Target, a DUF1917 domain-containing protein from Ktedonobacter racemifer: MKEELIQYGASYDGVWSWALAEKQEGTSRTGKWMFWPKSEGAIPIWRTICELTRSHQLGIQAKMRVEKRDETDALLICVYTRDSEDVEDLQRIVDILREKVPPHYFLLYKEDTMKRRNADRRLCKWCVYPNQRTIHVDS

Starting binder, a 117-residue nanobody (VHH): QVQLQESGGGLVEAGGSLRLSCLGSGLTSSGNFIGWFRQAPGKEREFVASIILSSGSTNYADSVKGRFTISRDNAKNTVYLQMSSLKPEDTAVYYCAGQDRSYQAVWGQGTQVTVSS

A model of the two together, with the target as the first chain:
């Protein structure tokens, strides 16, 4: 599994497999949609994300954990976006994810400038509930 | 493991009120959400309301704004949906949903709400 997740990406940094959409630029408000596939089914999902990113149909880049962090079976995928306030672009990406990826995942959105941690808080700007496409405020 | 159990459904006259409860076990206050969804026969499950347990931030579907209120009692591990000014269109099976430690969706078994005219 790990080697396949690495091979579908454009690069590997020792933790993350990366997919890139060349010549894409973000604003000062870049961020990411996040969701967590299980190991089963992870490879076709990551392949789809990589293909869509490379063809400029999705976000400006994406990354995926290639190994579990702990005993929970959850592999984070981040789909990066150019601007956390460009709701039309955010919605476009959600619509593609709901069409091309199994729709039962939560989608949580974090800005790249988000503080590394808050002991009592998860700082998410937007969320989309399972099997839904509507973007809600999550803060 | 996160487990969710709904209660409080029933038959009520249009214009009436009901309070649904969602009892959760295995929840944490750190970023967990609890939401209410509903499904009428032959329709897709739709979002109704949600609350973030750590912050208390709420969201509502446009169709229920001003009529429904979601709230929490952390001491009881319970989330409530207070439904007022009920309409026949609110008739559905109501589900609560949450997110487990692996960020996977967890659903309750549902509770029937029937609003008679």
């Amino acid at each position: 599994m790990k080697e396949e997740l690495i091979q579908y990406g454009a690069s590997y940094d020792g933790v993350w497999s990366w997919a890139l959409a060349e010549k894409q630029e973000g604003t000062s408000r870049t961020g990411k949609w996040m969701f967590w596939p299980k190991s089963e089914g992870a490879i076709p999902i990551w392949r789809t994300i990589c293909e869509l990113t490379r063809s400029h149909q999705l976000g400006i880049q994406a990354k995926m954990r290639v190994e579990k962090r702990d005993e929970t079976d959850a592999l984070l995928i981040c789909v990066y976006t150019r601007d956390s306030e460009d709701v039309e672009d955010l919605q476009r990406i959600v619509d593609i994810l709901r069409e091309k990826v199994p729709p039962h995942y939560f989608l949580l959105y974090k800005e790249d400038t988000m503080k590394r941690r808050n002991a009592d808080r998860r700082l998410c700007k937007w969320c989309v509930y399972p099997n839904q496409r509507t973007i809600h405020v999550d803060s | 493991q996160v487990q969710l159990q709904e209660s409080g459904g029933g038959l009520v006259e249009a214009g009436g009120s009901l309070r649904l409860s969602c009892l959760g076990s295995g929840l944490t206050s750190s970023g967990n959400f609890i939401g209410w969804f509903r499904q009428a026969p032959g329709k897709e499950r739709e979002f109704v309301a949600s609350i973030i347990l750590s912050s208390g931030s709420t969201n509502y579907a446009d169709s229920v704004k001003g009529r429904f209120t979601i709230s929490r009692d952390n001491a009881k591990n319970t989330v409530y949906l207070q439904m007022s000014s009920l309409k026949p269109e609110d008739t559905a099976v109501y589900y609560c949903a949450g997110q487990d430690r692996s960020y996977q969706a967890v659903w309750g078994q549902g509770t029937q709400v029937t609003v008679s005219s």

The site on the target comprises strand residues L108 and C127, plus loop residues including W36, K38, T72, F106, R122, Y129, Q132 and H136 through S139. Numbering is sequential along each chain and follows no antibody scheme. Every structure and binding outcome here is computed, and nothing was measured.

Step 1 is Y103G in CDR3. The starting binder has no reliable pose, so Y103 has no assignable contacts. The modeled complex suggests that Y103G loosens binding relative to the start. The variant's placement is also uncertain, leaving no contacts to explain why.

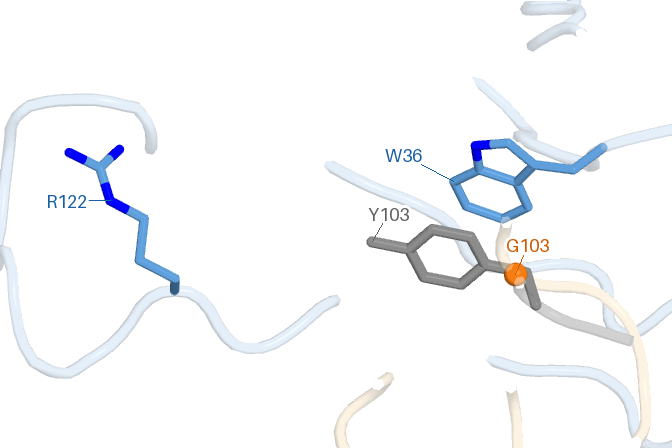
Y103G near target W36 and R122, with the old side chain in gray, the new in orange and target residues in blue. Each close-up shows one of several predicted models, with close polar atoms joined by dashes; some don't hold up in repeat predictions, and the text doesn't count them.

Step 2 is Q99L+S102D+Q104R, three CDR3 positions with no established partners. When you put these into the starting binder, predicted affinity falls. There is still no dependable pose, and the three effects can't be separated.

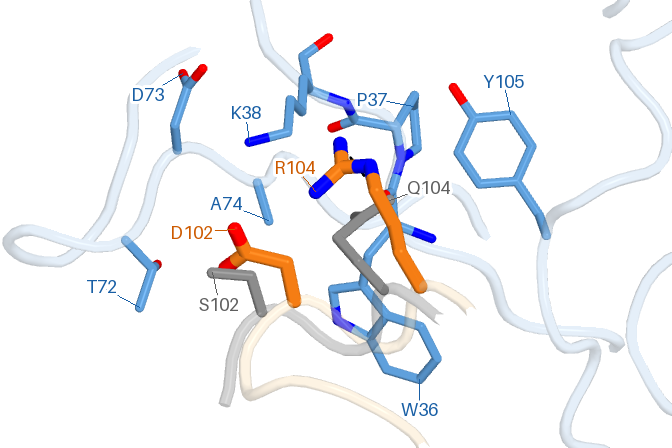
S102D and Q104R near target W36, K38 and T72.

Step 3 is Q99M alone, again replacing a residue with no known contacts. Predicted binding improves greatly, and this becomes the current lead. The binder now docks, with M99 against target F106 and L108. A flexible, nonpolar methionine probably suits this hydrophobic patch better than a polar amide does. Leucine brought no such gain in step 2, though it came with two other substitutions.

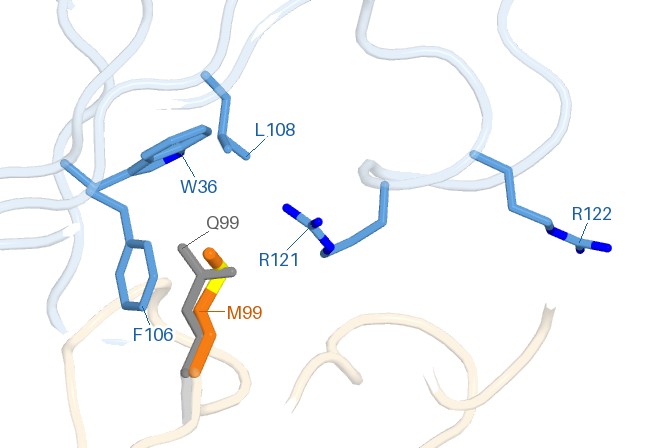
Q99M with target F106 and L108.

Step 4 is F33R in CDR1, where the phenylalanine lies against target F106 and Y129. F33R strengthens predicted binding by a wide margin and is carried forward. R33 keeps both contacts, adds target L108, hydrogen bonds to the backbone of target R122 and forms a salt bridge with target D138. The pose shifts, bringing binder N32 and I52 against the target while binder F47 loses its contact with target Y129. Arginine likely fits because it offers both a long stem for packing and a charged tip for the acid.

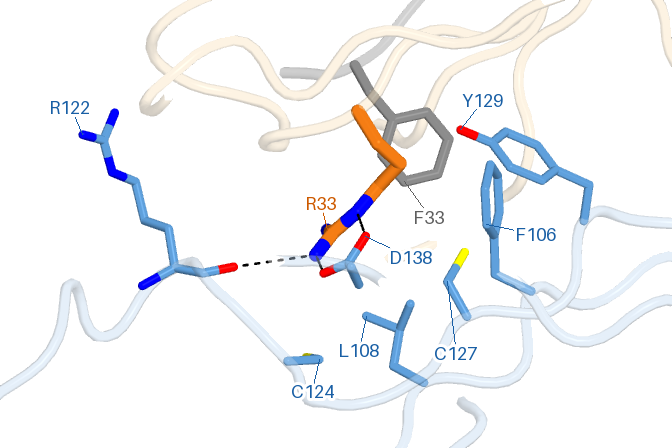
F33R with target F106, L108, R122, Y129 and D138.

Step 5 is R33Y+Y103W+A105Q. R33 makes the contacts just described, Y103 rests on target W36, and A105 meets target F106 and P130. Bottom line: much poorer predicted binding, so the current lead stays. The model no longer places the binder with confidence. Losing the salt bridge is a plausible cause, but the two larger CDR3 residues could also contribute.

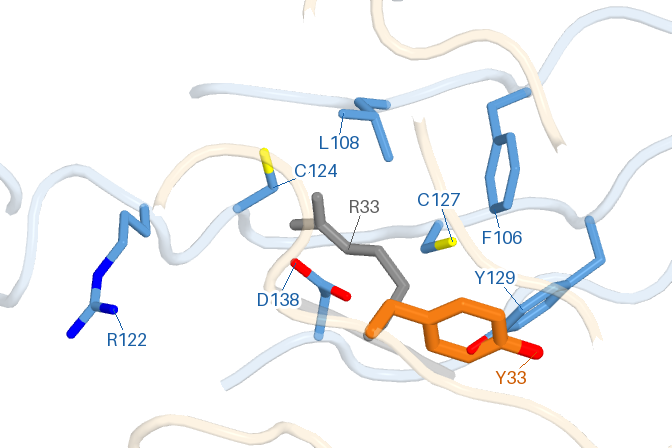
R33Y overlaid on the earlier design's pose, with target F106, Y129 and D138.

Step 6 is N59Q+G98L+Y103K. N59 in CDR2 grazes target H136, G98 grazes target F106, and Y103 sits on target W36. After these substitutions, the binder is expected to bind far more loosely. Q59 gains hydrogen bonds to target Y129 and the V137 backbone, but L98 finds no stable partner and K103 only brushes target T72. The pose moves, and R33 loses its hold on target L108 and R122. Local gains evidently need not offset a disturbed interface.

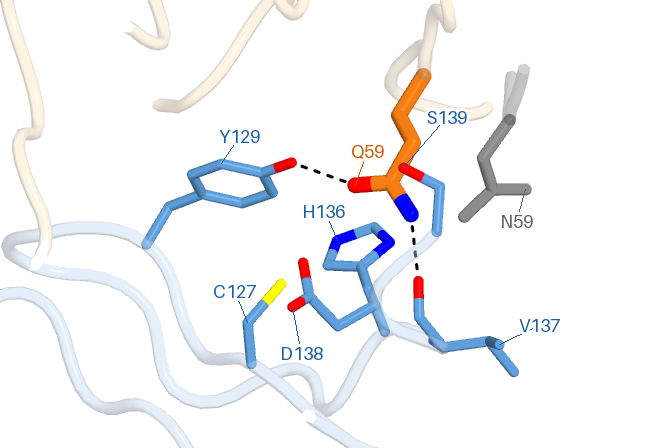
N59Q with target Y129, H136 and V137.

Step 7 is S57R in CDR2, where the serine hydrogen bonds to the backbone of target S139. The modeled complex suggests that binding is essentially unchanged, and S57 stays. Arginine keeps that bond and adds packing on target V137, while binder S54 loses a hydrogen bond to target D120. These may simply cancel.

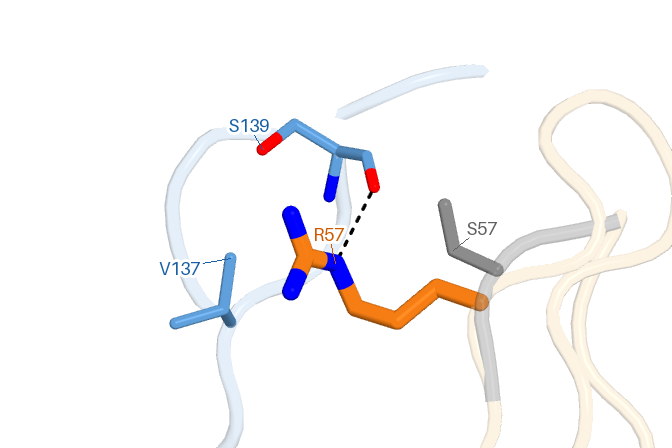
S57R with target V137 and S139.

Step 8 is S50T+I52V+N59D, all in CDR2. S50 lies against target Y129, I52 against target D138, and N59 just reaches target H136. With these in the binder, predicted affinity rises, and all three join the current lead. T50 hydrogen bonds to target Y129 and packs on both it and H136. V52 keeps the contact with target D138, and D59 hydrogen bonds to target H136.

The backbone of binder I34 and G35 also gains hydrogen bonds to target Y129, and binder S55 gains one to the target S139 backbone. Among the losses is R33's packing on target Y129. Compact side chains probably let the tyrosine and histidine settle into a better polar network, though no single substitution can take the credit.

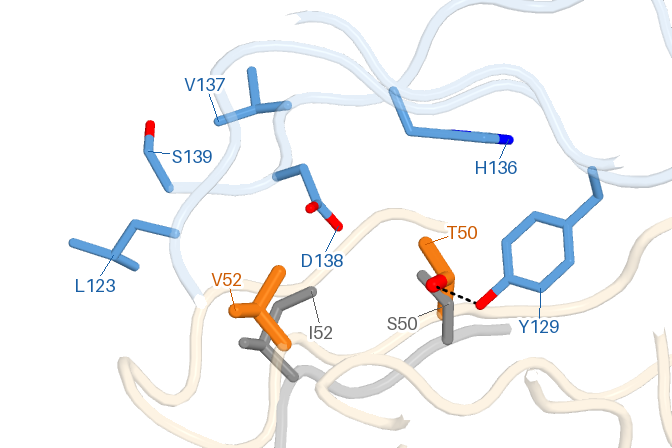
S50T and I52V with target Y129, H136 and D138.

Step 9 is R33A. In the current lead, R33 packs on target F106, L108 and C127 and pairs with target D138. Predicted binding deteriorates. Alanine makes only glancing contact with target R121, Y129 and D138. Packing and charge disappear together, so this supports arginine without telling you which feature matters more.

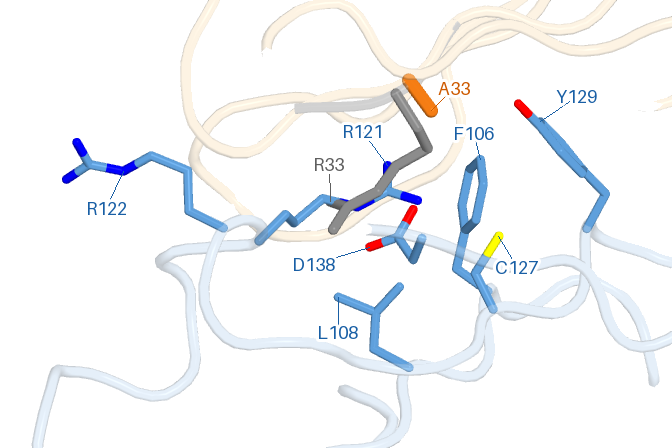
R33A with target F106, L108, C127 and D138.

Step 10 is Y103F, at the tyrosine resting on target W36. Y103F leaves predicted binding about the same and isn't kept. F103 holds that contact and also reaches target R122. The hydroxyl looks dispensable, with the ring probably doing the work.

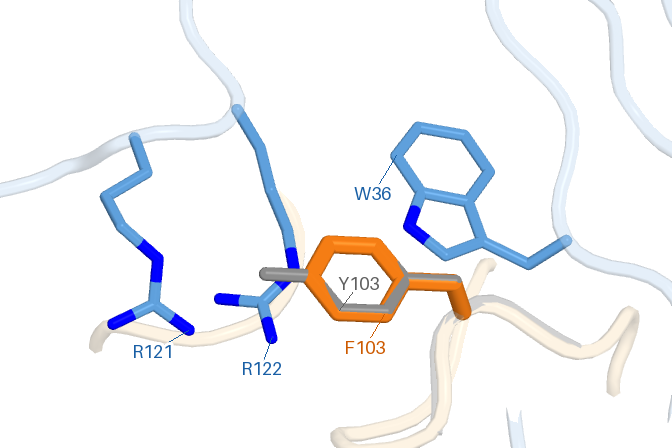
Y103F with target W36 and R122.

Step 11 is V52N+S54Y+D59Y. V52 contacts target D138, S54 skims target D120, R122 and L123, and D59 hydrogen bonds to target H136. The upshot is much poorer predicted binding. N52 hydrogen bonds to target D138 and the R122 backbone, and Y54 packs on target R122 and L123. Y59 still touches target H136 but lacks the hydrogen bond, and binder A105 comes off target F106. Those losses may matter, as may the cost of stripping water from the new asparagine.

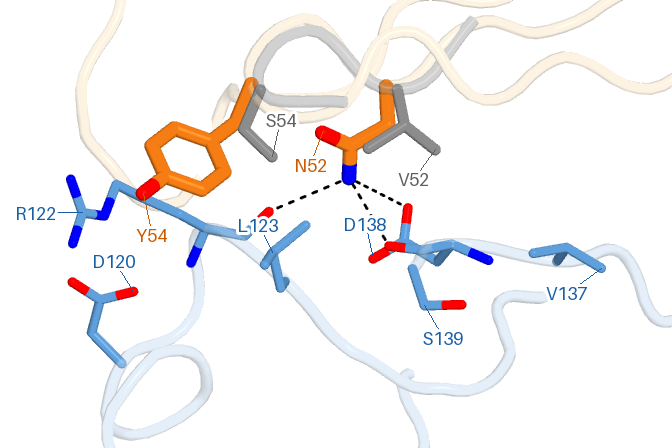
V52N and S54Y with target R122, L123 and D138.

Step 12 is R101W in CDR3, where the arginine has only marginal contact with target T72. After R101W, the binder is expected to bind as before, so R101 stays. Tryptophan is just as loosely engaged, which suggests this position lies at the rim of the interface.

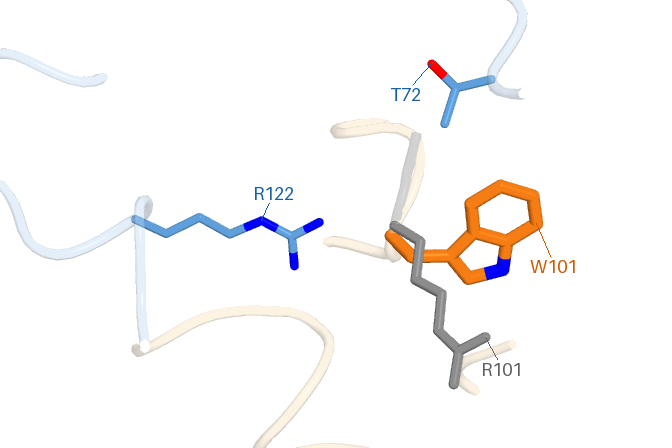
R101W near target T72 and R122.

Step 13 is R33K+G35I+T50E. R33 links the hydrophobic patch to target D138, the G35 backbone bonds to target Y129, and T50 contacts target Y129 and H136. The modeled complex suggests looser binding than in the current lead. K33 keeps the salt bridge and bonds to target Y129, but gives up the packing. I35 packs on target F106 and Y129, while the backbone bonds from binder positions 34 and 35 disappear. E50 retains target Y129 but loses H136. Keeping the salt bridge is apparently not enough to offset these changes.

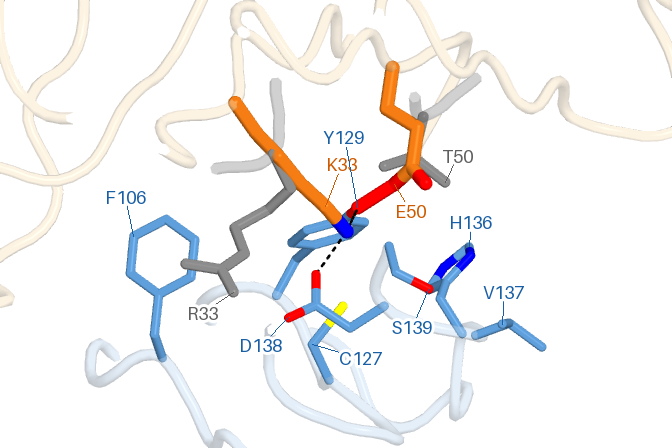
R33K and T50E with target F106, Y129, H136 and D138.

Step 14 is V52F+S54R+S55L. V52 sits on target D138, S54 lightly touches the target's D120 to L123 loop, and S55 bonds to the target S139 backbone. When you put these in, predicted affinity drops. F52 spreads over target H136, D138 and S139, R54 hardly engages, and L55 packs on target S139 with a backbone hydrogen bond. However, binder T50 loses target H136 and binder S57 loses its bond to target S139. The added bulk may be displacing useful neighbors.

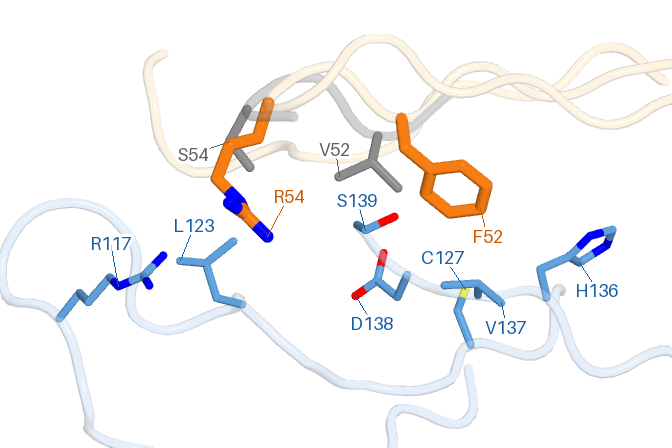
V52F and S54R with target L123, H136, D138 and S139.

Step 15 is S102N, at a CDR3 serine lying against target T72. Predicted binding remains comparable, and the serine stays. Asparagine makes the same contact and adds none, so either small polar residue seems adequate.

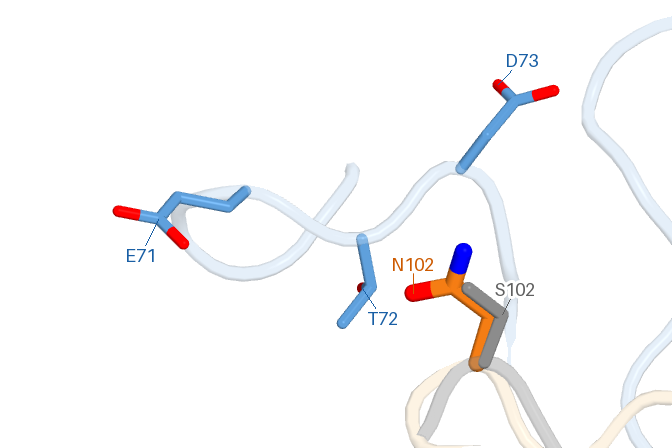
S102N with target E71, T72 and D73.

Step 16 is G98E, at the glycine that grazes target F106. G98E sharply weakens predicted binding. Glutamate finds no lasting partner, the pose shifts, R33 comes off target L108 and C127, and binder I34 loses its backbone bond to target Y129. Leucine here also accompanied a shifted pose in step 6. A reasonable inference is that this position has little room for a side chain or needs glycine's backbone flexibility.

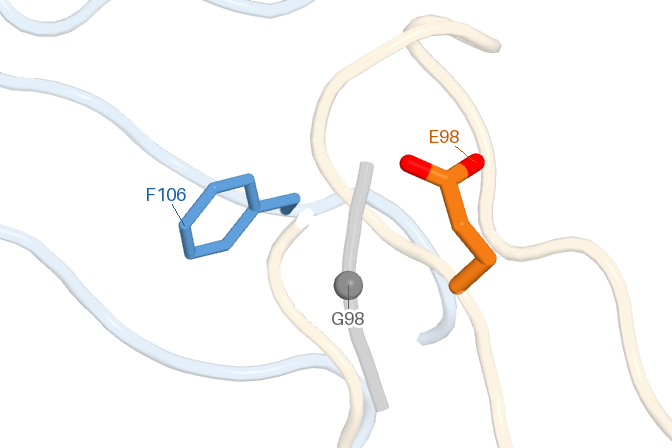
G98E beside target F106.

Step 17 is S54Y alone, replacing the serine that skims target D120, R122 and L123. Bottom line: predicted binding is about unaffected, and the current lead stands. Y54 packs on target R122 and L123 without a clear benefit. The large drop in step 11 therefore more likely comes from V52N, D59Y or the combination.

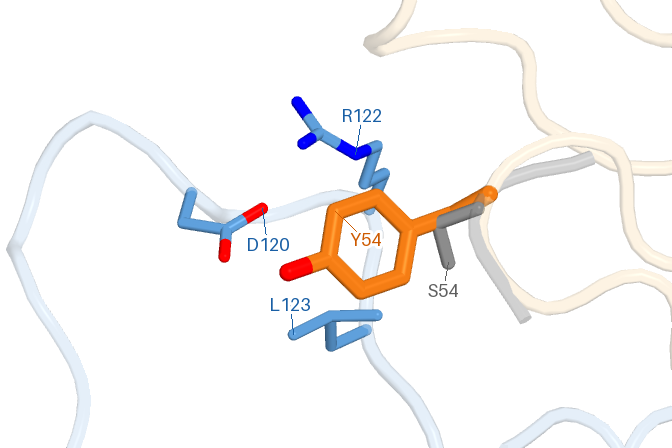
S54Y with target D120, R122 and L123.

Step 18 is R33P, replacing the arginine that contacts target F106, L108, C127 and D138. After R33P, the binder is expected to bind more loosely. Proline keeps only target C127. Like alanine, it probably lacks the reach and charge to serve both the hydrophobic patch and the acid.

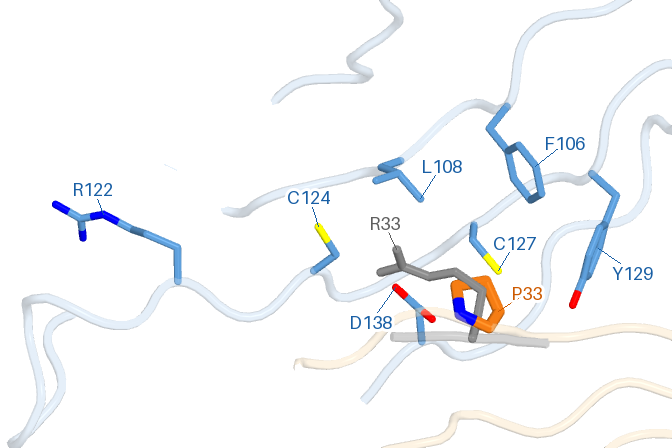
R33P with target F106, L108, C127 and D138.

The best design overall is the one from step 8, F33R+S50T+I52V+N59D+Q99M. It has a confidently modeled interface and is predicted to bind far better than the start.

Its sequence is: QVQLQESGGGLVEAGGSLRLSCLGSGLTSSGNRIGWFRQAPGKEREFVATIVLSSGSTDYADSVKGRFTISRDNAKNTVYLQMSSLKPEDTAVYYCAGMDRSYQAVWGQGTQVTVSS

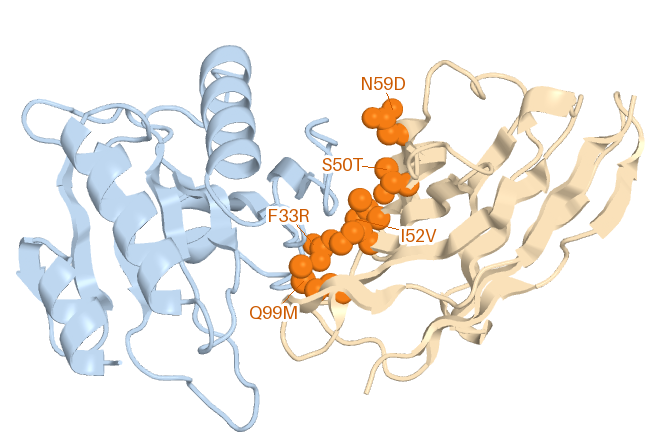
The final complex, with the target in pale blue, the binder in pale orange and side chains that differ from the start as orange spheres.

For this target, the predictions favor two anchors above all. One is methionine at binder position 99, supplying flexible nonpolar packing on target F106 and L108. The other is arginine at binder position 33, which shares that patch, touches target C127 and pairs with target D138.

Around them, the predictions favor compact CDR2 residues, supported as a set: T50 and D59 to hydrogen bond with target Y129 and H136, and V52 against target D138. The favored pose also has binder I34 and G35 bonding through their backbone to target Y129, and binder S55 and S57 bonding to the target S139 backbone. At binder position 103, either tyrosine or phenylalanine provides a ring for target W36. Binder positions 54, 57, 101 and 102 each tolerate the single substitution tried, without a predicted gain.

The models argue against shortening R33 or replacing G98 with a bulky or charged residue. Enlarging binder positions 35, 50, 52 or 59 also looks unfavorable, though that evidence comes only from combined substitutions. New contacts appear to be worth little if they cost the packing and hydrogen bonds already in place.